# Antibody variants against a phage head-tail adaptor

A helical glutamate, flanked closely by two aspartates, marked the site on the target, a phage head-tail adaptor from the Terrabacteria group. The binder was an antibody Fv. Nothing here was measured: the structures were predicted, and every binding outcome was inferred from them.

Target: MALNKFSPEQFNRQAQFGTALPTINPNTGASGTQFKPQFVLWCMPYTRTNTQNVSLLGTDFEDTIQIVIRHNPLIDKGLLVQYQDQLYQIVNLSLDDSNQIVTYDILTLQINERVGKKHG

Starting design: VH: QVQLVQSGAEVKKPGSSVKVSCKASGGNISYRPVSWVRQAPGQGLEYLGYIHADQDLIRYNQKFKGRVTITADKSTSTAYMELSSLRSEDTAVYYCARLEYNNYTRGRREYWGQGTMVTVSS VL: DVVMTQSPLSLPVTLGQPASISCRSSQSLLLSDGNNSLYWFQQRPGQSPRRLIYKGSNRDSGVPDRFSGSGSGTDFTLKISRVEAEDVGVYYCMQNLQGQRTFGQGTKLEIK

In silico complex, binder last:
Amino acid sequence: MALNKFSPEQFNRQAQFGTALPTINPNTGASGTQFKPQFVLWCMPYTRTNTQNVSLLGTDFEDTIQIVIRHNPLIDKGLLVQYQDQLYQIVNLSLDDSNQIVTYDILTLQINERVGKKHG
Amino acid sequence: QVQLVQSGAEVKKPGSSVKVSCKASGGNISYRPVSWVRQAPGQGLEYLGYIHADQDLIRYNQKFKGRVTITADKSTSTAYMELSSLRSEDTAVYYCARLEYNNYTRGRREYWGQGTMVTVSS
Amino acid sequence: DVVMTQSPLSLPVTLGQPASISCRSSQSLLLSDGNNSLYWFQQRPGQSPRRLIYKGSNRDSGVPDRFSGSGSGTDFTLKISRVEAEDVGVYYCMQNLQGQRTFGQGTKLEIK
């Protein structure tokens, strides 16, 4: 069995990590939120197996994706992720240490539907 | 805005295969799930499967017992659904559908293709 | 398989009056995030289906606010507060647990 399925050349996508910031429309005074990117990481898509059950994570299957990064201590579930023109929230963060020399974080991302909307 | 254009109507013999295409504009088809649904004349909707091509994720309705194959071509922004070993009960309109969400234009919307009539007759 | 049962299957309604369509699932659709894996679709005569409601009660973009979804667990309702002529068509509920989608039988809404 291979010890590591994640080779460096597979990390050929980028994800932006950041937070939601409040905004005020200067013309109307209306409040809202906007994504503020803080850093960028290289990542790869992670294919879920048929046995994985996204419903245990509290979300619909089609609203979620998984990506892999090299382990990064700045990542926590409070960050938002912009990936492939879509904003996500982190609903699960797990460590993949099947390669004991190099460790990886597996992020389960759910479509974020709140940022960019007018706060109400 | 996203528009999904499907290939034209087809007439097929039992036992043959059909491949329906679904071309997206306004965003790469591989970055969002694309689902396939069919509707036999006068009947309700039936799910066939879906693909999230960037995730290498494909799911099929098991009722088709491996007769359905769903693929996507990122370079042409086109998804495909192929149904093999056609039977007369496979006569239906076949639809592709794609979720679109844009936080800045304020909405989740599911876009549907115009439908492709596949007629299976001897 | 999760079986989705709609009632009524035929629904004649007077213009301007409310309409209500029931959908029952054979198992709970409630997810741990509080959303239900339940969706409503409209298909006008001769047209492709259009999604109205996602995750139990959320309207898709461009869907008029006279459409509302409610319910939780196994019992769900689509309501139209005032039926308009353009609302004629067939309405479907759908569940999406683990991506294994199943539709209800459809409810044909007609103007009396």

Numbering is sequential along each chain. Antibody residues are marked heavy or light; all others belong to the target. Each variant was built on and compared with the running best, initially the starting design.

## Q to W at heavy position 55

This variant ranked far lower and was dropped. In CDR-H2, heavy Q55 had rested against I65 and hydrogen-bonded to the Q66 backbone. With tryptophan, no reliable complex was predicted, suggesting that the bulky ring could not fit against this strand.

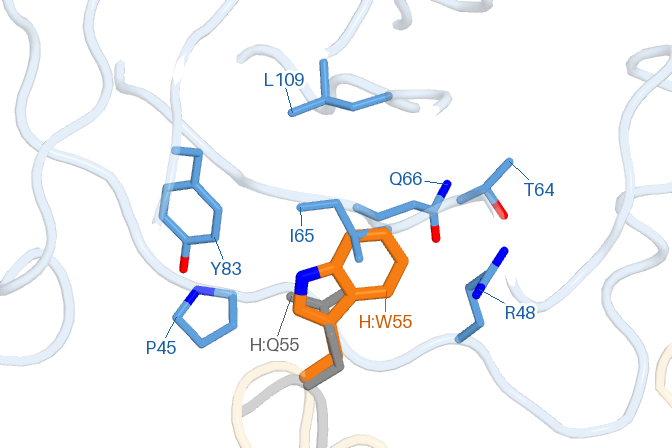
Q (gray) to W (orange) at heavy position 55, overlaid on the earlier pose near target I65 and Q66 (blue). The close-ups each come from a single predicted structure, whose polar contacts are dashed; the text follows the consensus of the predictions, so the two can differ.

## Y to M at heavy position 50

This mutation was predicted to be harmless but was not kept. Heavy Y50 in CDR-H2 had lain against F61, whereas methionine met L57 in a different pose. One hydrophobic contact may have compensated for the other.

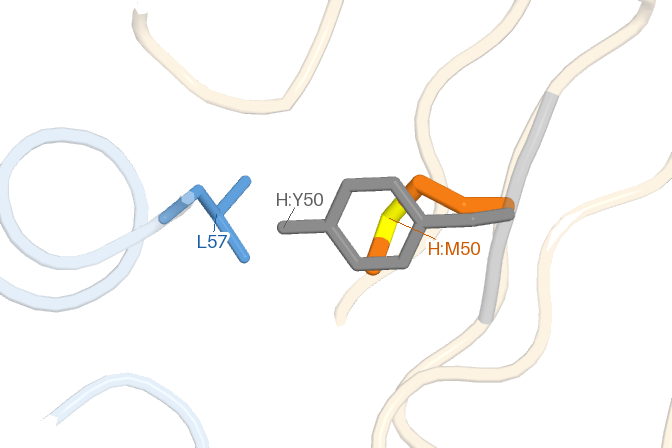
Y to M at heavy position 50 near L57, with the old binder overlaid on the new pose.

## Y to R at heavy position 101

Predicted affinity was far lower, and tyrosine stayed. Heavy Y101 in CDR-H3 had packed against Q86 and I111, but the arginine variant could not be placed reliably. A flexible, charged chain was probably a poor substitute for a ring on this partly nonpolar surface.

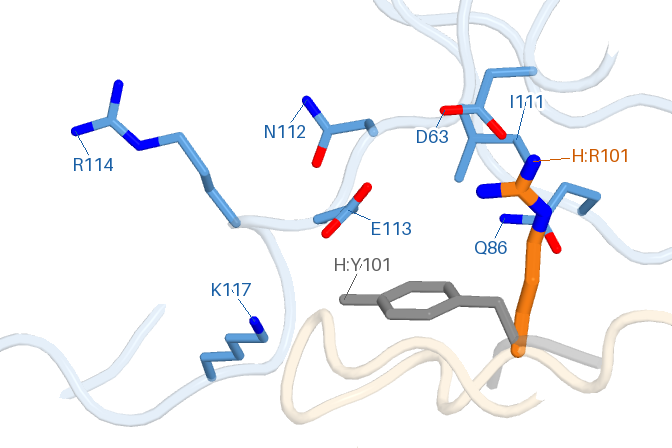
Y to R at heavy position 101, overlaid on the earlier pose near Q86 and I111.

## R to G at heavy position 106

This variant ranked higher and became the running best. Neither residue at this CDR-H3 position touched the target consistently. Elsewhere, heavy N103 gained hydrogen bonds to Q86 and the L87 backbone, and light R51 formed a salt bridge with E62. Glycine may have helped indirectly by letting the loop settle differently.

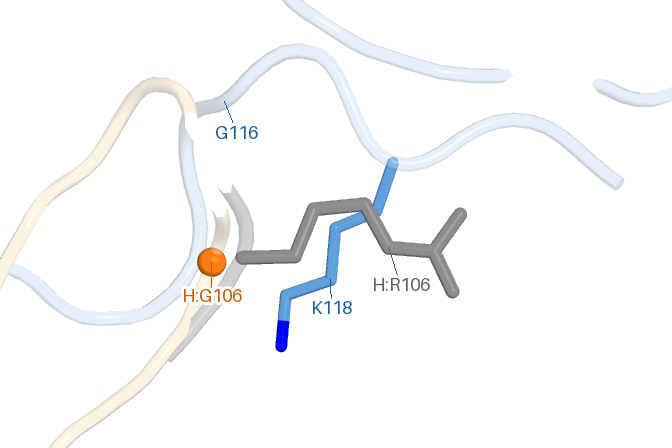
R to G at heavy position 106, with G116 and K118.

## H to F at heavy position 52 and D to Q at light position 33

Together, these mutations were expected to hurt and were discarded. Phenylalanine kept histidine's contact with I65, while light Q33 lay against D60 where aspartate had only grazed G58, T59 and Q110. The pose shifted: heavy L57 reached N53 and heavy R59 reached target L57, but heavy P33 left E62, and heavy D54 lost its P45 contact and Y83 hydrogen bond. Those losses may have mattered, though neither mutation could be blamed alone.

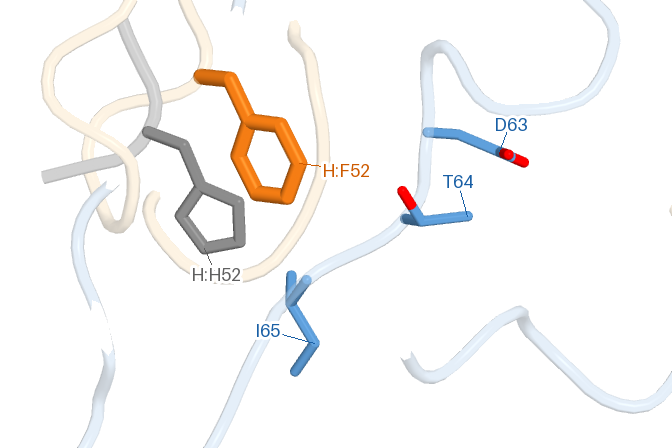
H to F at heavy position 52, with D63, T64 and I65.

## Y to M at heavy position 101 and N to H at light position 96

The pair was computed to be unfavorable and was not retained. Methionine preserved the I111 contact but lost tyrosine's packing against Q86 and E113 and its hydrogen bond to the E113 backbone. Light H96 kept asparagine's hydrogen bond to D60 and added packing against D60 and E62. Losing the aromatic ring was a plausible cause, although this variant did not isolate it.

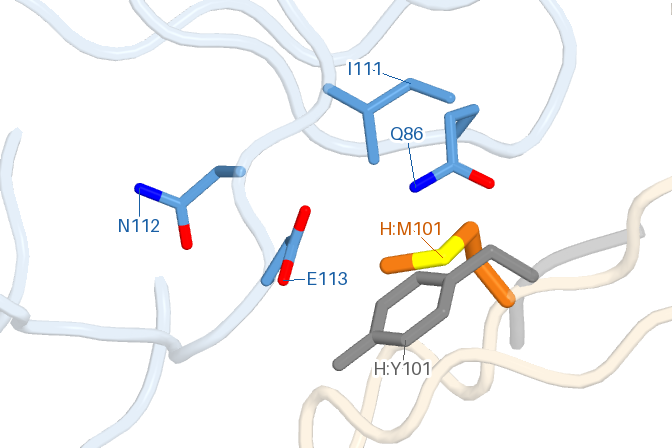
Y to M at heavy position 101, with Q86, I111 and E113.

## N to S at heavy position 103

The ranking hardly moved, and asparagine stayed. Heavy N103 had hydrogen-bonded to Q86 and the backbones of L87, N112 and V115, whereas the shorter serine merely brushed G116. The contacts did not explain why losing this network cost so little.

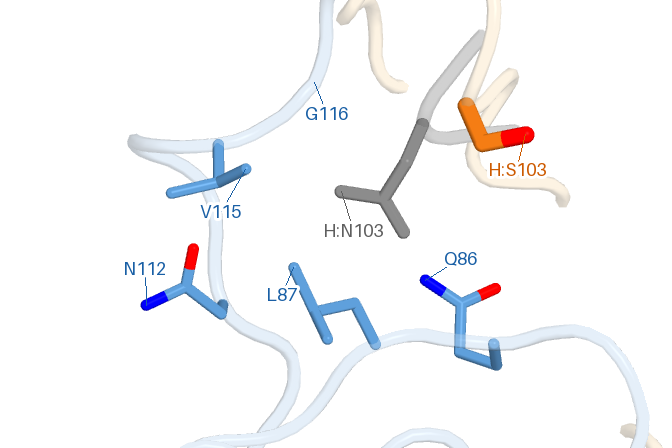
N to S at heavy position 103, with Q86, L87, N112 and V115.

## L to Y at heavy position 99 and E to L at heavy position 110

Predicted affinity was about the same, so neither mutation was kept. Tyrosine retained leucine's contact with E62, reached I111 and hydrogen-bonded to D63. Heavy L110 made no lasting contact, but the mutation removed a negative charge near E62. These apparent gains brought no net benefit.

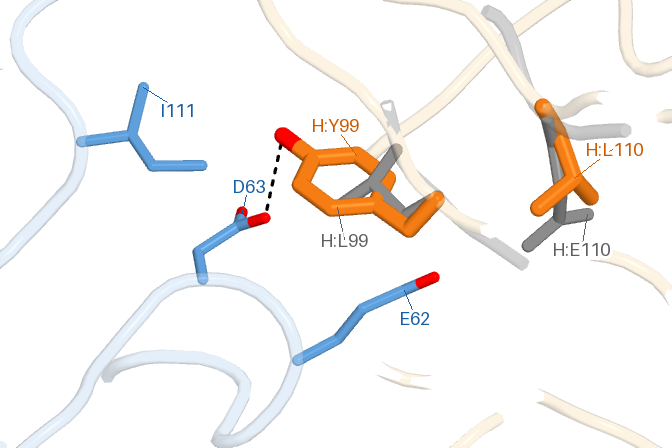
L to Y at heavy position 99 and E to L at heavy position 110, with E62, D63 and I111.

## Q to G at light position 98

This mutation was computed to be neutral and was left out. Light Q98 in CDR-L3 had only skimmed F61, and glycine skimmed S55 and F61, so the side chain probably contributed little.

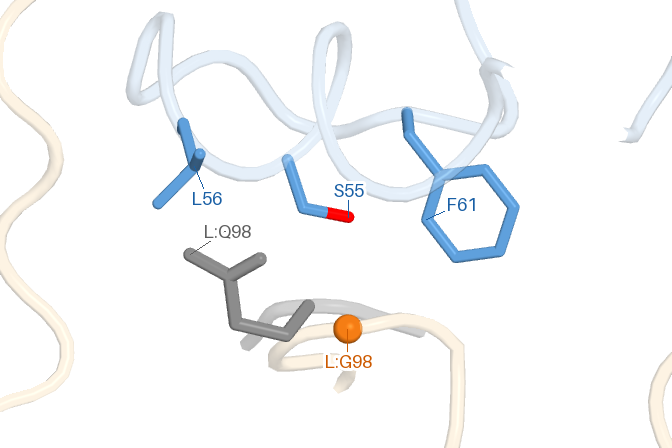
Q to G at light position 98, with S55 and F61.

## Y to S at light position 54 and N to R at light position 96

The combination was predicted to be helpful, and both mutations entered the running best. Light N96 had hydrogen-bonded to D60; arginine formed salt bridges with D60, E62 and D63. In the framework, light S54 gave up tyrosine's packing and hydrogen bond with E113. Elsewhere, heavy Y50 met E62 as heavy P33 and heavy L99 left it, and light S32 bonded to the G58 backbone. A long, positive side chain plausibly suited the acidic cluster, but neither mutation was tested alone.

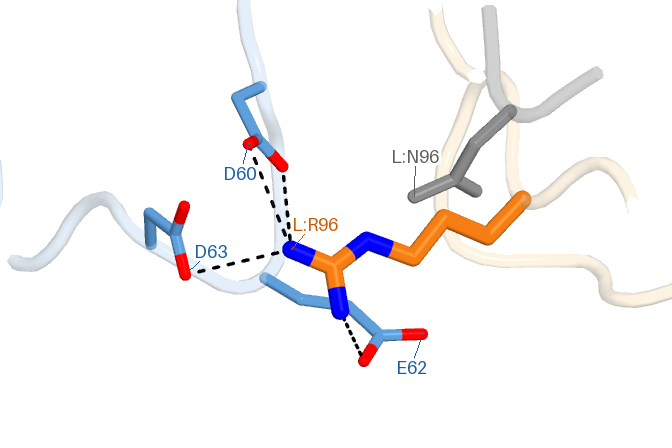
N to R at light position 96, with D60, E62 and D63.

## L to D at heavy position 99

Predicted affinity was higher, making this variant the running best. Leucine had made only glancing contact with D63 and I111. Aspartate placed a negative charge close to D63, which by itself would not explain a gain. However, heavy R32 acquired a salt bridge with D63 and a hydrogen bond to the E62 backbone, and the backbone of heavy Y101 bonded to Q86. The benefit may have come from repositioning these residues.

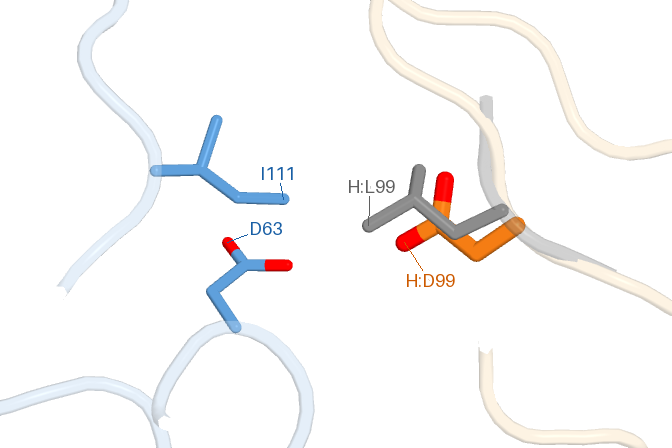
L to D at heavy position 99, with D63 and I111.

## Y to F at heavy position 101

This variant ranked level with the running best, which kept its tyrosine. Phenylalanine preserved the packing against I111 and E113 and the backbone bond to Q86, losing the hydrogen bond to the E113 backbone. The ring therefore seemed to matter more than its hydroxyl.

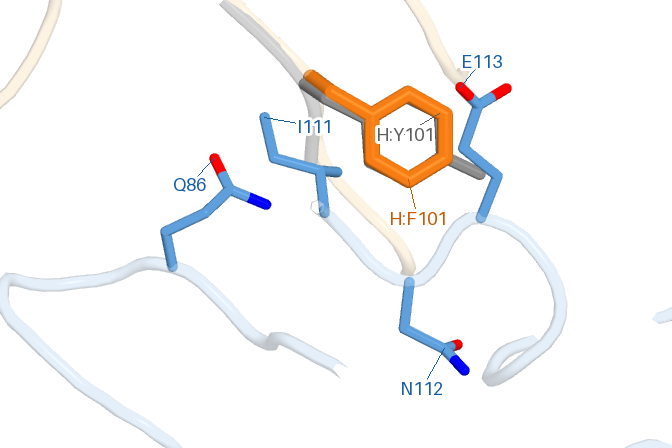
Y to F at heavy position 101, with Q86, I111 and E113.

## Q to G at light position 98, revisited

On the updated design, this mutation was again predicted to be harmless and was not adopted. Light Q98 now rested against L57, while glycine only grazed F61. Even with the loss of heavy Y104's hydrogen bond to the F35 backbone, the glutamine appeared dispensable.

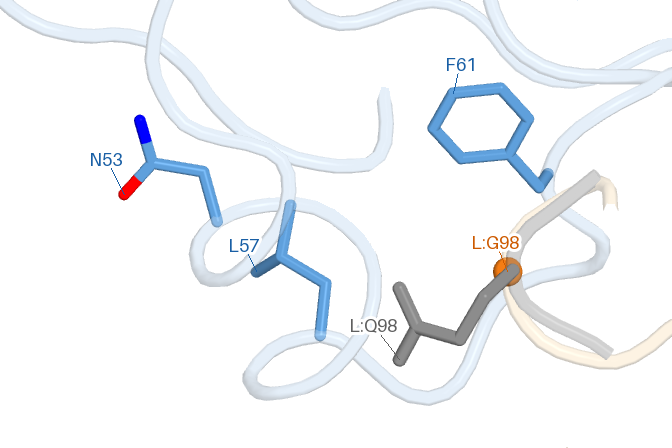
Q to G at light position 98, with N53, L57 and F61.

## D to Q at heavy position 56

The mutation was expected neither to help nor to hurt, and aspartate remained. The longer glutamine turned a marginal contact with T47 into a hydrogen bond, which perhaps only replaced bonds to water.

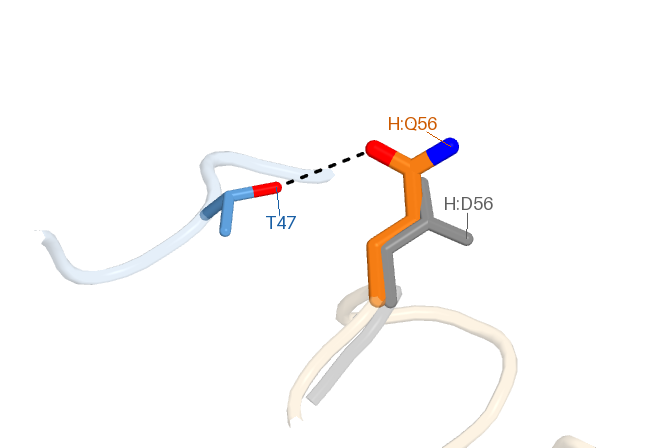
D to Q at heavy position 56, with T47.

## D to P at heavy position 54

Proline was computed to be strongly unfavorable and was rejected. Heavy D54 had formed a salt bridge with R13, hydrogen-bonded to Y83 and Q84, and packed against P45 and Q84. The variant yielded no dependable pose. Proline could not supply the carboxylate's bonds and may also have distorted CDR-H2.

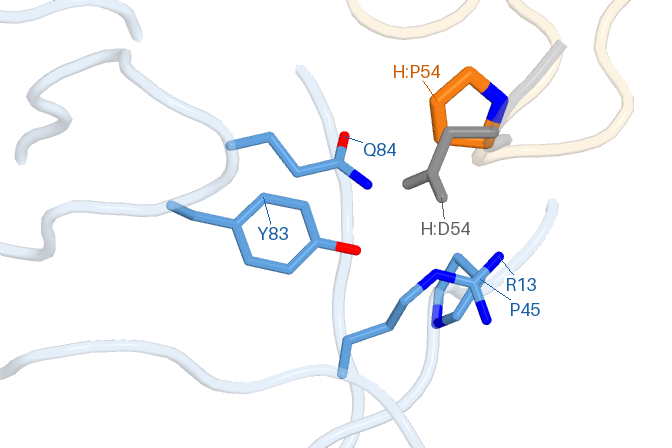
D to P at heavy position 54, overlaid on the earlier pose near R13, Y83 and Q84.

## D to S at heavy position 54 and Y to L at heavy position 101

This variant ranked far lower and was set aside. Its placement on the target was too uncertain to assign contacts. Serine lacked the charge that had paired with R13, and leucine lacked the ring that had covered I111 and E113. Either loss, or both, could have been responsible.

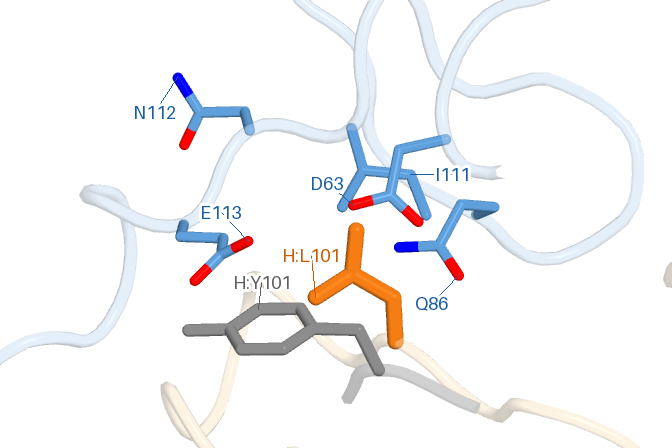
Y to L at heavy position 101, overlaid on the earlier pose near Q86, I111 and E113.

## The best design and what the predictions favored

The best design ranked far higher than the start. It carried L to D at heavy position 99, R to G at heavy position 106, Y to S at light position 54 and N to R at light position 96.

Best design: VH: QVQLVQSGAEVKKPGSSVKVSCKASGGNISYRPVSWVRQAPGQGLEYLGYIHADQDLIRYNQKFKGRVTITADKSTSTAYMELSSLRSEDTAVYYCARDEYNNYTGGRREYWGQGTMVTVSS VL: DVVMTQSPLSLPVTLGQPASISCRSSQSLLLSDGNNSLYWFQQRPGQSPRRLISKGSNRDSGVPDRFSGSGSGTDFTLKISRVEAEDVGVYYCMQRLQGQRTFGQGTKLEIK

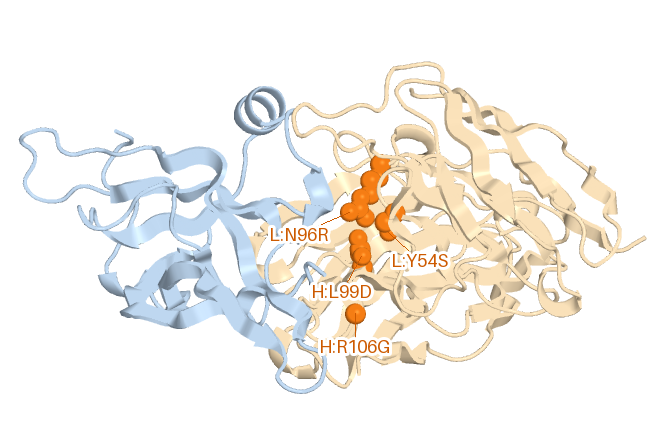
The whole complex, with the target pale blue, the binder pale orange and side chains differing from the start as orange spheres.

The predictions favored positive side chains facing the acidic D60, E62, D63 and E113, supplied by light R96, light R101, light K55, heavy R32 and heavy R108. Light R96 was favored in combination with light S54. Heavy G106 and heavy D99 were each predicted to help, apparently indirectly.

Elsewhere, the models favored aspartate at heavy position 54 for R13, Y83 and Q84, a slender polar side chain at heavy position 55 for I65 and the Q66 backbone, and an aromatic ring at heavy position 101 against I111 and E113. Heavy positions 50, 56 and 103 and light position 98 tolerated the substitutions tried, and extra contacts alone did not ensure a higher rank. The clearest mutations to avoid were proline at heavy position 54, tryptophan at heavy position 55 and arginine at heavy position 101.